The nanobody covers a mostly helical surface of dynein light chain from Aphanomyces, together with a short stretch of strand and nearby loop residues. Hydrophobic side chains on this surface lie among amides and acidic groups.

Target sequence: MTTRENNKQLETDMDEHGDMKSDVLNQAAVAMEQFSEEKEISKHLKTWLEEKYGPTWHCIVGSEYKTSFTYESKNFIKFNVGKKCITLFRHS

Starting nanobody (VHH): QLQLVESGGGLVQAGGSMRLSCAASRNIKLYSMGWHRQAPGKQRELVAKIIIDYTNHADSVKGRFTISRDNTKNTVYLQMNSLKVEDTAVYYCAARRMRSNEDYWGQGTQVTVSS

Folding the sequences together gives this model.
């Protein structure tokens, strides 16, 4: 990989050449401005990704949590916006 | 409608440091911001970008250049350390509105690294 990301709070296997990583980060910022409830933020992100990239996406929004799940390669991202931790992954 | 003005460029010796600034005419909170460069005879290339607080740097500058922003000043910075002659280029500030695909570009600032 010719570009290495030093952001400790960003975990992803999304392609560096695709738009998906940037889309998720952008839409998270939009959702955080539009909604205060974690449920609404997660619903917005899941729905937005499904509309653009197809089913089936899952989203977790919270402060601190541990997870274990199977996901389709190149369709996982976990990051923070402010004090909220957002996890998105695709798996049907 | 968004105007971007770069500053801080000039002549610097190899191994030196320089900081570029990009002043925006309005609030940049809902924009993803970036720096690009174009050396003579080459295509414009991405140097660094920042979305929210997450940054990405081209491999050719990773560890030497750092993008940052101050939303209270509507300003984006590029700190350039350990400069090399190959970093010589016109550096452009770019912005993309997060709710759309509208791109905005500054006029550019020349950075010349001498050996």
């Amino acid at each position: 990989m010719t570009t290495r990301e030093n952001n400790k709070q960003l975990e992803t296997d999304m392609d560096e050449h695709g738009d998906m990583k940037s889309d998720v980060l952008n839409q998270a910022a939009v959702a955080m401005e539009q909604f205060s409830e974690e449920k609404e933020i997660s619903k917005h992100l899941k729905t937005w990704l499904e509309e653009k990239y197809g089913p089936t996406w899952h989203c977790i929004v919270g402060s601190e949590y541990k997870t274990s799940f199977t996901y389709e390669s190149k369709n996982f991202i976990k990051f923070n916006v402010g004090k909220k931790c957002i996890t998105l992954f695709r798996h049907s | 409608q968004l105007q971007l003005v770069e500053s801080g460029g000039g002549l610097v010796q190899a191994g030196g440091s320089m900081r570029l600034s990009c002043a925006a005419s309005r609030n940049i909170k809902l924009y993803s911001m970036g720096w690009h460069r174009q050396a003579p005879g080459k295509q414009r290339e991405l140097v660094a970008k920042i979305i929210i607080d997450y940054t990405n740097h081209a491999d050719s500058v990773k560890g030497r250049f750092t993008i940052s922003r101050d939303n209270t000043k509507n300003t984006v910075y590029l700190q350039m350390n350990s400069l090399k002659v190959e970093d010589t280029a016109v550096y452009y500030c770019a912005a993309r509105r997060m709710r759309s695909n509208e791109d905005y570009w500054g006029q550019g600032t020349q950075v010349t690294v001498s050996s």

Every structure here, and every gain, loss or tie, is computed rather than measured. Numbering runs sequentially along each chain, with no antibody scheme, and residues belong to the binder unless marked as the target's.

In the starting design, the first baseline, CDR2 lays Ile51, Ile52 and Tyr54 around target Leu25. CDR1 reaches target Glu33, and CDR3 rests against target Asn26, Ala29 and Val30.

## Candidate 1

The swap p.Asn56Tyr is predicted to improve binding. In CDR2, Asn56 hydrogen-bonds to target Glu16, whereas tyrosine lies against that residue. Its broader surface may more than repay the lost bond. Tyr56 enters the baseline.

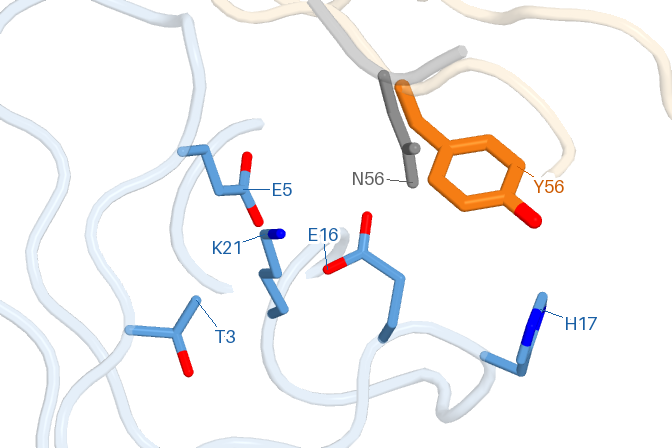
The p.Asn56Tyr swap near target Glu16, His17 and Lys21, with the old side chain gray, the new one orange and target residues blue. These views use one predicted model apiece and draw its polar contacts as dashes; the text follows the consensus of the predictions, so the two can differ.

## Candidate 2

With p.Ser32Glu + p.Thr55Lys, the design scores far below the baseline. Ser32 in CDR1 grazes target Asn26, and Thr55 in CDR2 hydrogen-bonds to target Asn7 through backbone and side chain. The variant cannot be placed reliably on the target. Long, charged residues may fit these sites poorly, though either swap could be responsible.

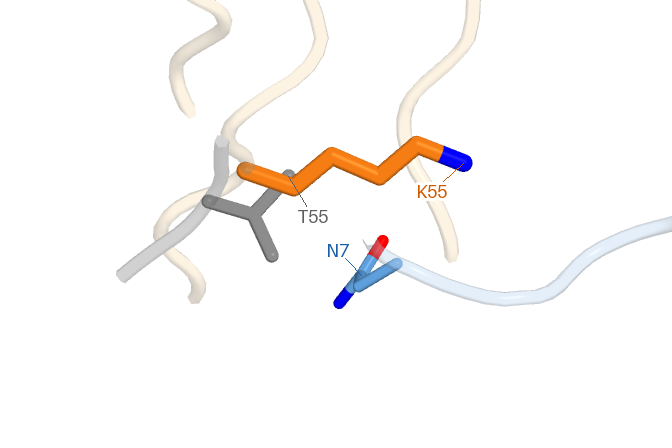
The p.Thr55Lys swap beside target Asn7.

## Candidate 3

The pair p.Lys29Asn + p.Ile51Phe is predicted to impair binding severely. Asparagine cannot keep the salt bridge from CDR1's Lys29 to target Glu33. A phenyl ring may also crowd the space Ile51 fills against target Ser22, Leu25 and Asn26, but the modelled complex is too uncertain to show this.

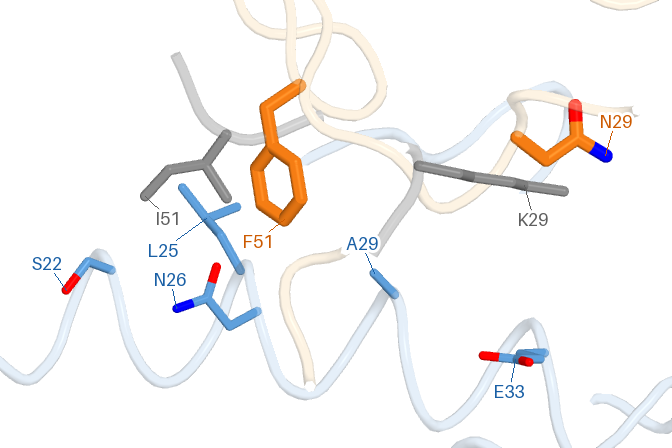
The p.Ile51Phe and p.Lys29Asn swaps with target Ser22, Leu25, Asn26 and Glu33.

## Candidate 4

Combining p.Ile51Val + p.Tyr56Arg is expected to give a much weaker binder. Valine shortens the side chain that meets target Ser22, Leu25 and Asn26, while arginine replaces the ring against target Glu16. No dependable arrangement emerges, so a positive charge offered to that glutamate is evidently not enough here.

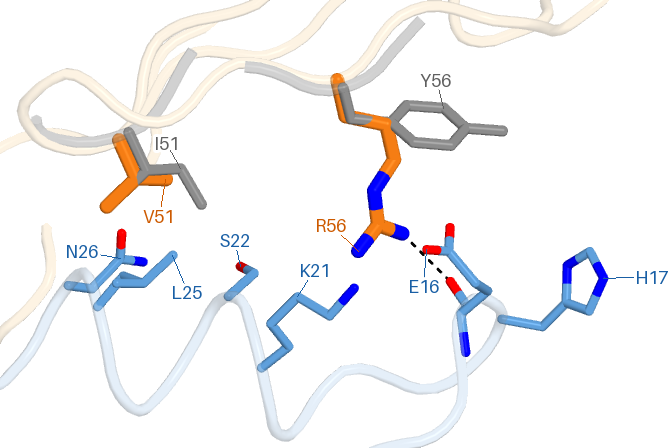
The p.Ile51Val and p.Tyr56Arg swaps with target Glu16, Ser22, Leu25 and Asn26.

## Candidate 5

The set p.Lys29Asn + p.Tyr54Phe + p.Arg99Phe scores far below the baseline. It removes the charge paired with target Glu33, the hydroxyl of the tyrosine bonded to target Asn80's backbone, and the CDR3 arginine resting on target Val30. The new contacts are unresolved, and the cost cannot be divided among the swaps.

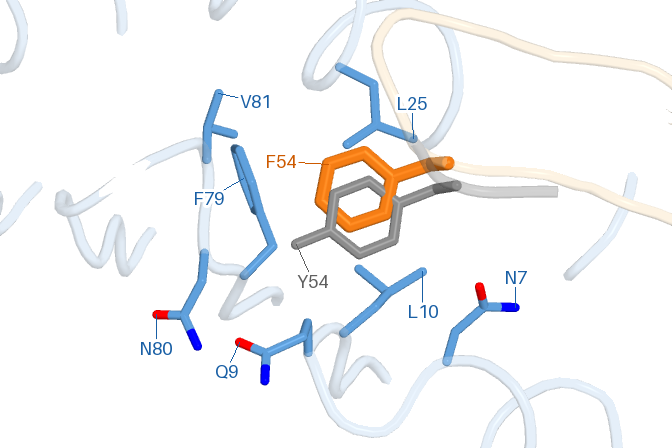
The p.Tyr54Phe swap among target Leu10, Leu25, Phe79 and Asn80.

## Candidate 6

Together, p.Ile52Leu + p.Glu102Lys are predicted to impair binding. Ile52 contacts target Leu25 and Ala29, while leucine meets target Ala29 and Val81. Position 102 in CDR3 makes no lasting contact in either form. The salt bridge from Lys29 to target Glu33 also disappears, which may explain the decline.

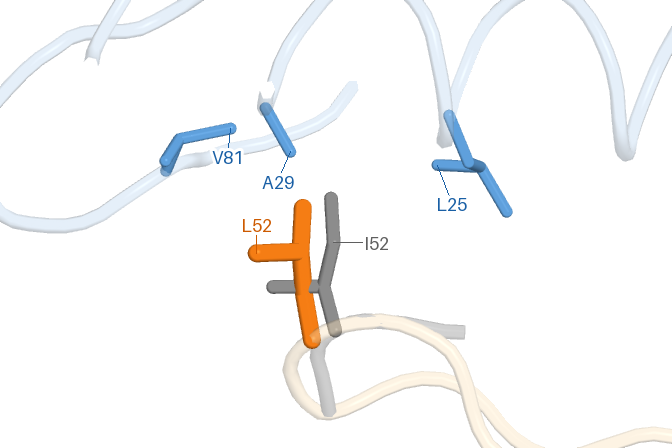
The p.Ile52Leu swap with target Leu25, Ala29 and Val81.

## Candidate 7

A much weaker binder is expected from p.Lys29Ala + p.Leu30Phe + p.Ile52Val. Alanine gives up the salt bridge to target Glu33, phenylalanine adds bulk where Leu30 meets target Ala29 and Glu33, and valine has less reach toward target Leu25 and Ala29. Any of these could matter, as the variant has no trustworthy placement.

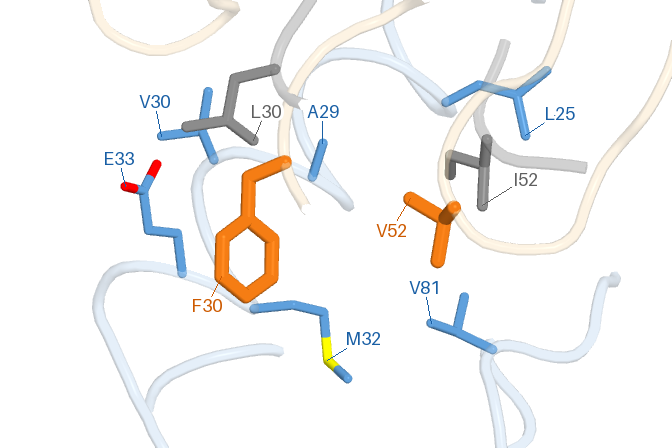
The p.Leu30Phe and p.Ile52Val swaps with target Leu25, Ala29 and Glu33.

## Candidate 8

The combination p.Ile52Tyr + p.Thr55Asn scores far below the baseline. Tyrosine may be too large for the site against target Leu25 and Ala29, and asparagine may disturb the hydrogen bonds to target Asn7. Both readings rest on the old contacts, since the new geometry is uncertain.

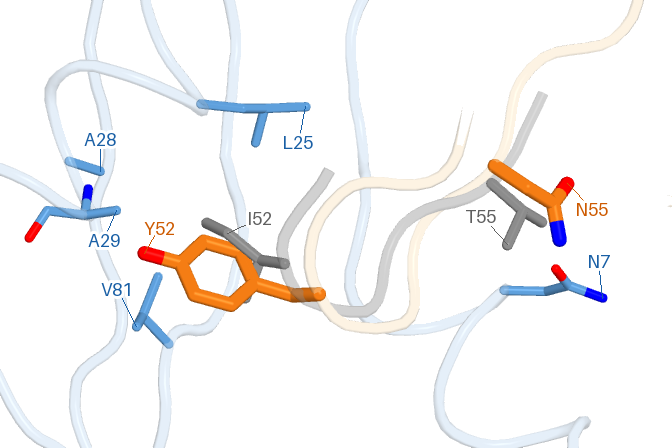
The p.Ile52Tyr and p.Thr55Asn swaps with target Asn7, Leu25 and Ala29.

## Candidate 9

Introducing p.Tyr54Trp + p.Thr55His is predicted to impair binding greatly. Tyr54 nestles among target Asn7, Leu10, Leu25 and Phe79, with Thr55 bonded to target Asn7 next door. Larger rings at adjacent positions may overfill this region, although no reliable complex is available to check.

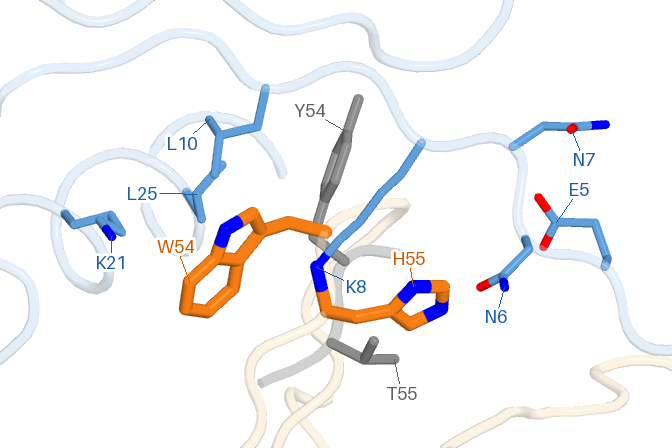
The p.Tyr54Trp and p.Thr55His swaps with target Asn7, Leu10 and Leu25.

## Candidate 10

The set p.Ile52Leu + p.Asp53Gln + p.Tyr56Thr scores above the baseline. Asp53 only brushes target Asn7, whereas Gln53 hydrogen-bonds to the backbone of target Asn80. Leu52 adds target Val81 to the contacts with target Leu25 and Ala29, and Thr56 stays against target Glu16. Glutamine's longer reach and ability to donate a hydrogen bond plausibly help, but its effect is not isolated. All three swaps carry forward.

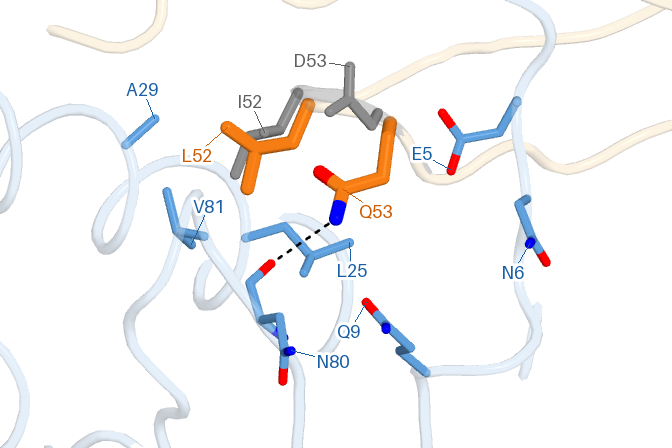
The p.Ile52Leu and p.Asp53Gln swaps with target Leu25, Ala29, Asn80 and Val81.

## Candidate 11

With p.Lys29Gly + p.Leu52Val, the nanobody is expected to be a much weaker binder. Glycine loses the salt bridge to target Glu33, and valine only skims target Leu25, Ala29 and Val81, where leucine sits closely. Thr55 gains a hydrogen bond to target Asn7, apparently too little to offset the shortened side chains.

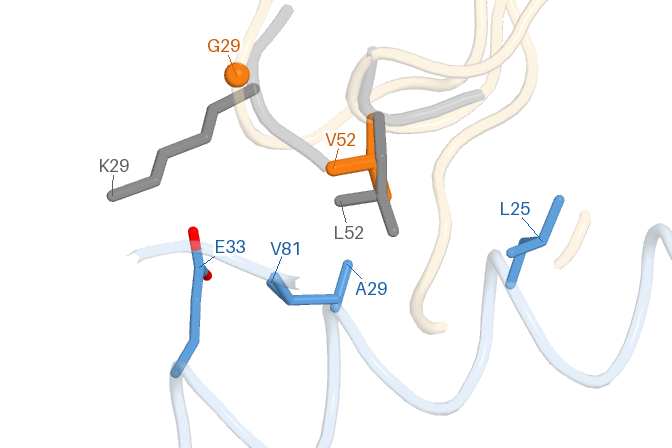
The p.Leu52Val and p.Lys29Gly swaps with target Leu25, Ala29, Glu33 and Val81.

## Candidate 12

The pair p.Ser32Thr + p.Leu52Ile is predicted to improve binding. Thr32 turns serine's glancing contact with target Asn26 into a hydrogen bond, perhaps because its methyl group steadies the hydroxyl. Ile52 keeps target Ala29 and Val81 but loses close contact with target Leu25. The swaps share the credit, and both join the baseline.

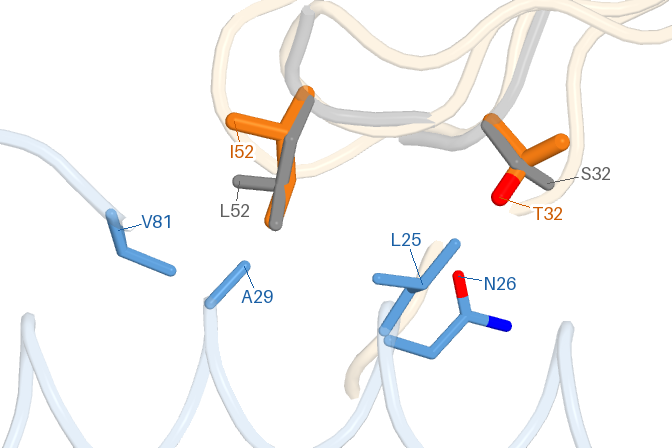
The p.Leu52Ile and p.Ser32Thr swaps with target Leu25, Asn26, Ala29 and Val81.

## Candidate 13

The design carrying p.Tyr31Phe + p.His57Tyr + p.Met98Tyr scores below the baseline. Position 31 in CDR1 has no stable contact before or after, and position 57 in CDR2 remains marginal near target His17. In CDR3, Tyr98 keeps methionine's contacts with target Asn26 and Ala29 and adds target Val30. Meanwhile Gln53 and Tyr54 lose target Asn6, and Tyr54 picks up target Asn7. These mixed changes do not clearly explain the result.

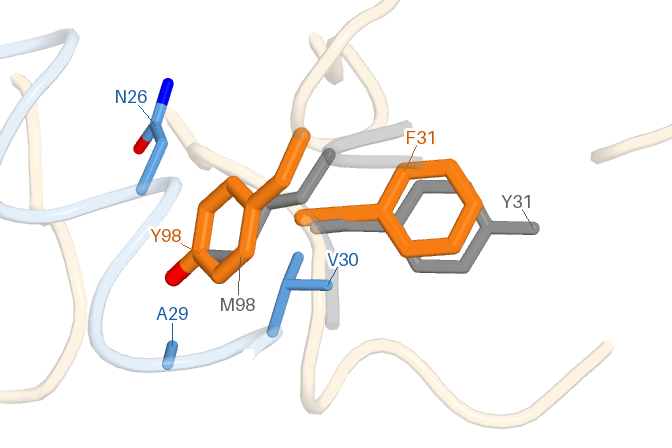
The p.Met98Tyr and p.Tyr31Phe swaps with target Asn26, Ala29 and Val30.

## Candidate 14

Alone, p.Tyr54Phe scores about level with the baseline. The ring still meets target Gln9, Leu10, Leu25 and Phe79, while the contact with target Asn6 and the bond to target Asn80's backbone are lost. This suggests that the ring matters more than its hydroxyl, and that candidate 5 may have suffered mainly from its other swaps. The baseline keeps Tyr54.

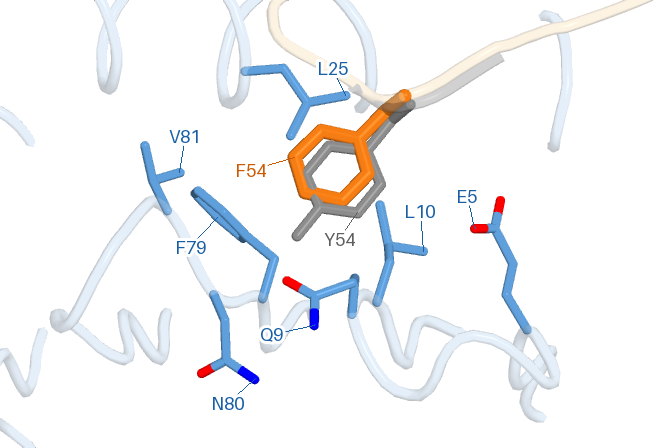
The p.Tyr54Phe swap among target Gln9, Leu10, Leu25, Phe79 and Asn80.

## Candidate 15

The swaps p.Tyr54Asn + p.His57Trp + p.Arg99Asn are predicted to impair binding sharply. They remove the ring against target Leu10, Leu25 and Phe79, enlarge a peripheral residue, and shorten the side chain on target Val30. Losing the ring is a likely cause, but the variant's position is too doubtful to confirm it.

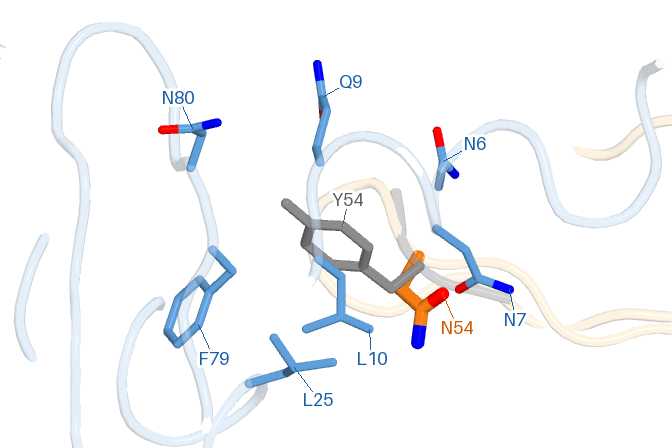
The p.Tyr54Asn swap with target Leu10, Leu25, Phe79 and Asn80.

## Candidate 16

By itself, p.Ile52Tyr is expected to make a much weaker binder. Isoleucine fits against target Ala29 and Val81, while the tyrosine variant finds no convincing fit. The site probably lacks room for a large ring, which could also account for candidate 8.

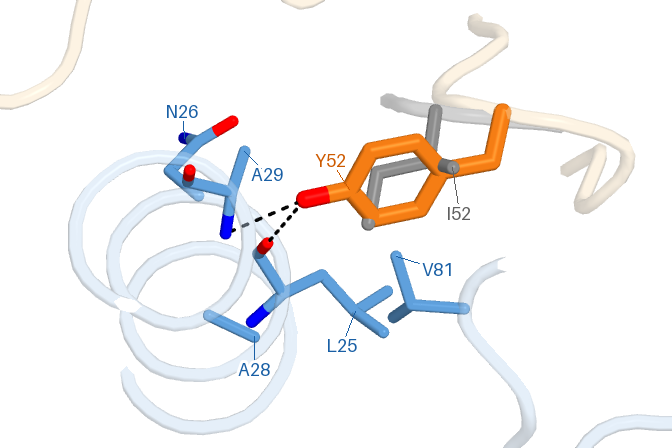
The p.Ile52Tyr swap with target Leu25, Ala29 and Val81.

## Candidate 17

With p.Thr56Asp + p.Arg97Asp, the design scores above the baseline. Thr56 makes only faint contact with target Glu16, His17 and Lys21. Asp56 lies against target His17 and hydrogen-bonds to it, and framework Asp59 gains a bond to the same histidine. These gains may outweigh the repulsion between Asp56 and nearby target Glu16. Position 97 in CDR3 has no persistent contact either way, though an indirect contribution remains possible. Both swaps are kept.

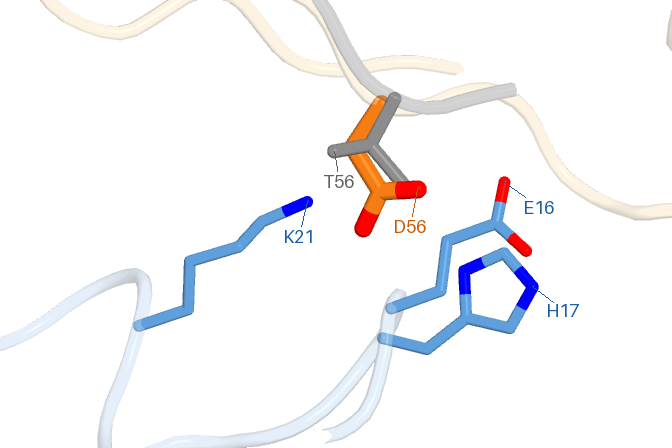
The p.Thr56Asp swap with target Glu16, His17 and Lys21.

## Candidate 18

The pair p.Gln53Tyr + p.Thr55Leu is predicted to impair binding heavily. Tyr53 bonds to the backbone of target Gly82, giving up glutamine's contacts with target Asn6 and Asn80. Leu55 retains the backbone bond to target Asn7 but loses threonine's side-chain bond and its contact with target Thr3. The original polar network seems to suit this edge better.

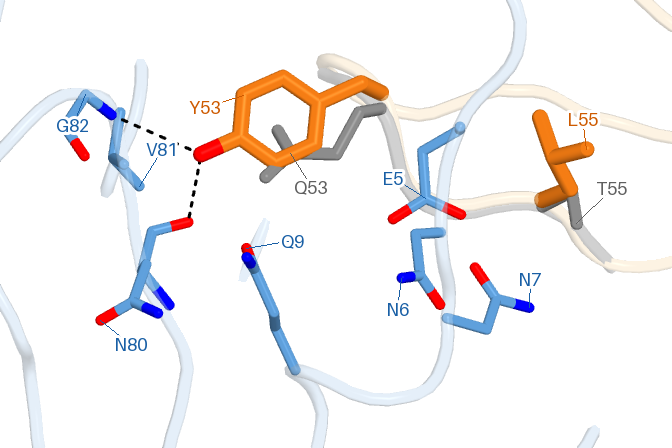
The p.Gln53Tyr and p.Thr55Leu swaps with target Asn6, Asn7, Asn80 and Gly82.

## Candidate 19

Combining p.Gln53Leu + p.Tyr54Thr gives a design that scores far below the baseline. Both original residues hydrogen-bond to target Asn80's backbone. Leucine has no side-chain donor, and threonine is probably too small to span target Leu10, Leu25 and Phe79. The new contacts cannot be assigned with confidence.

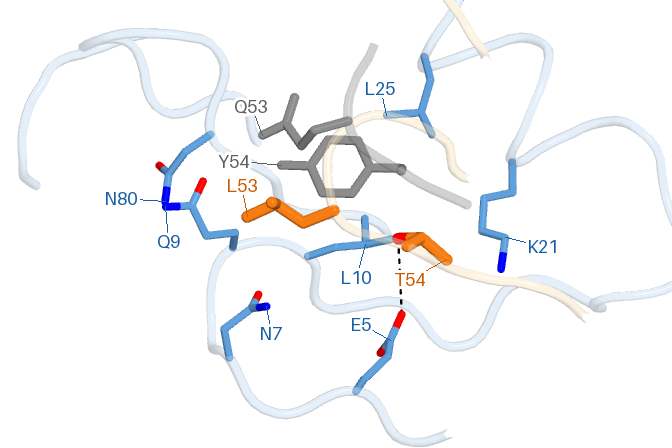
The p.Tyr54Thr and p.Gln53Leu swaps with target Gln9, Leu10, Leu25 and Asn80.

## The resulting design

Candidate 17 is the best overall and is expected to be a much stronger binder than the start, with a confidently modelled interface. Its net changes are p.Ser32Thr + p.Asp53Gln + p.Asn56Asp + p.Arg97Asp.

Final sequence: QLQLVESGGGLVQAGGSMRLSCAASRNIKLYTMGWHRQAPGKQRELVAKIIIQYTDHADSVKGRFTISRDNTKNTVYLQMNSLKVEDTAVYYCAARDMRSNEDYWGQGTQVTVSS

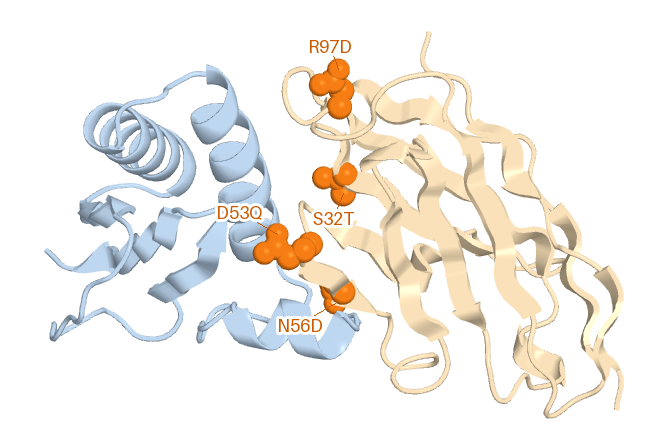
The whole final complex, with the target pale blue, the binder pale orange and side chains that differ from the start as orange spheres.

## What the predictions favor

The predictions favor a hydrophobic CDR2 core over target Leu10, Leu25, Ala29, Phe79 and Val81. That means isoleucine at binder position 51, isoleucine or leucine at 52, and tyrosine or phenylalanine at 54.

Around this core they favor matched polar partners: Lys29 for target Glu33, Thr32 for target Asn26, Gln53 for target Asn80's backbone, and Thr55 for target Asn7. Position 56 accepts several kinds of side chain, with aspartate engaging target His17 in the best design. That design also pairs Lys49 with target Ser22 and framework Lys62 with target Glu16, while Met98 and Arg99 cover target Asn26, Ala29 and Val30.

The clearest thing to avoid is tyrosine at 52. Designs also score poorly when they shrink 51 or 52 to valine, put phenylalanine at 51, place a small polar residue or tryptophan at 54, make 53 hydrophobic or aromatic, or replace Lys29 or Thr55. Those warnings come from combined swaps, so each is less certain on its own.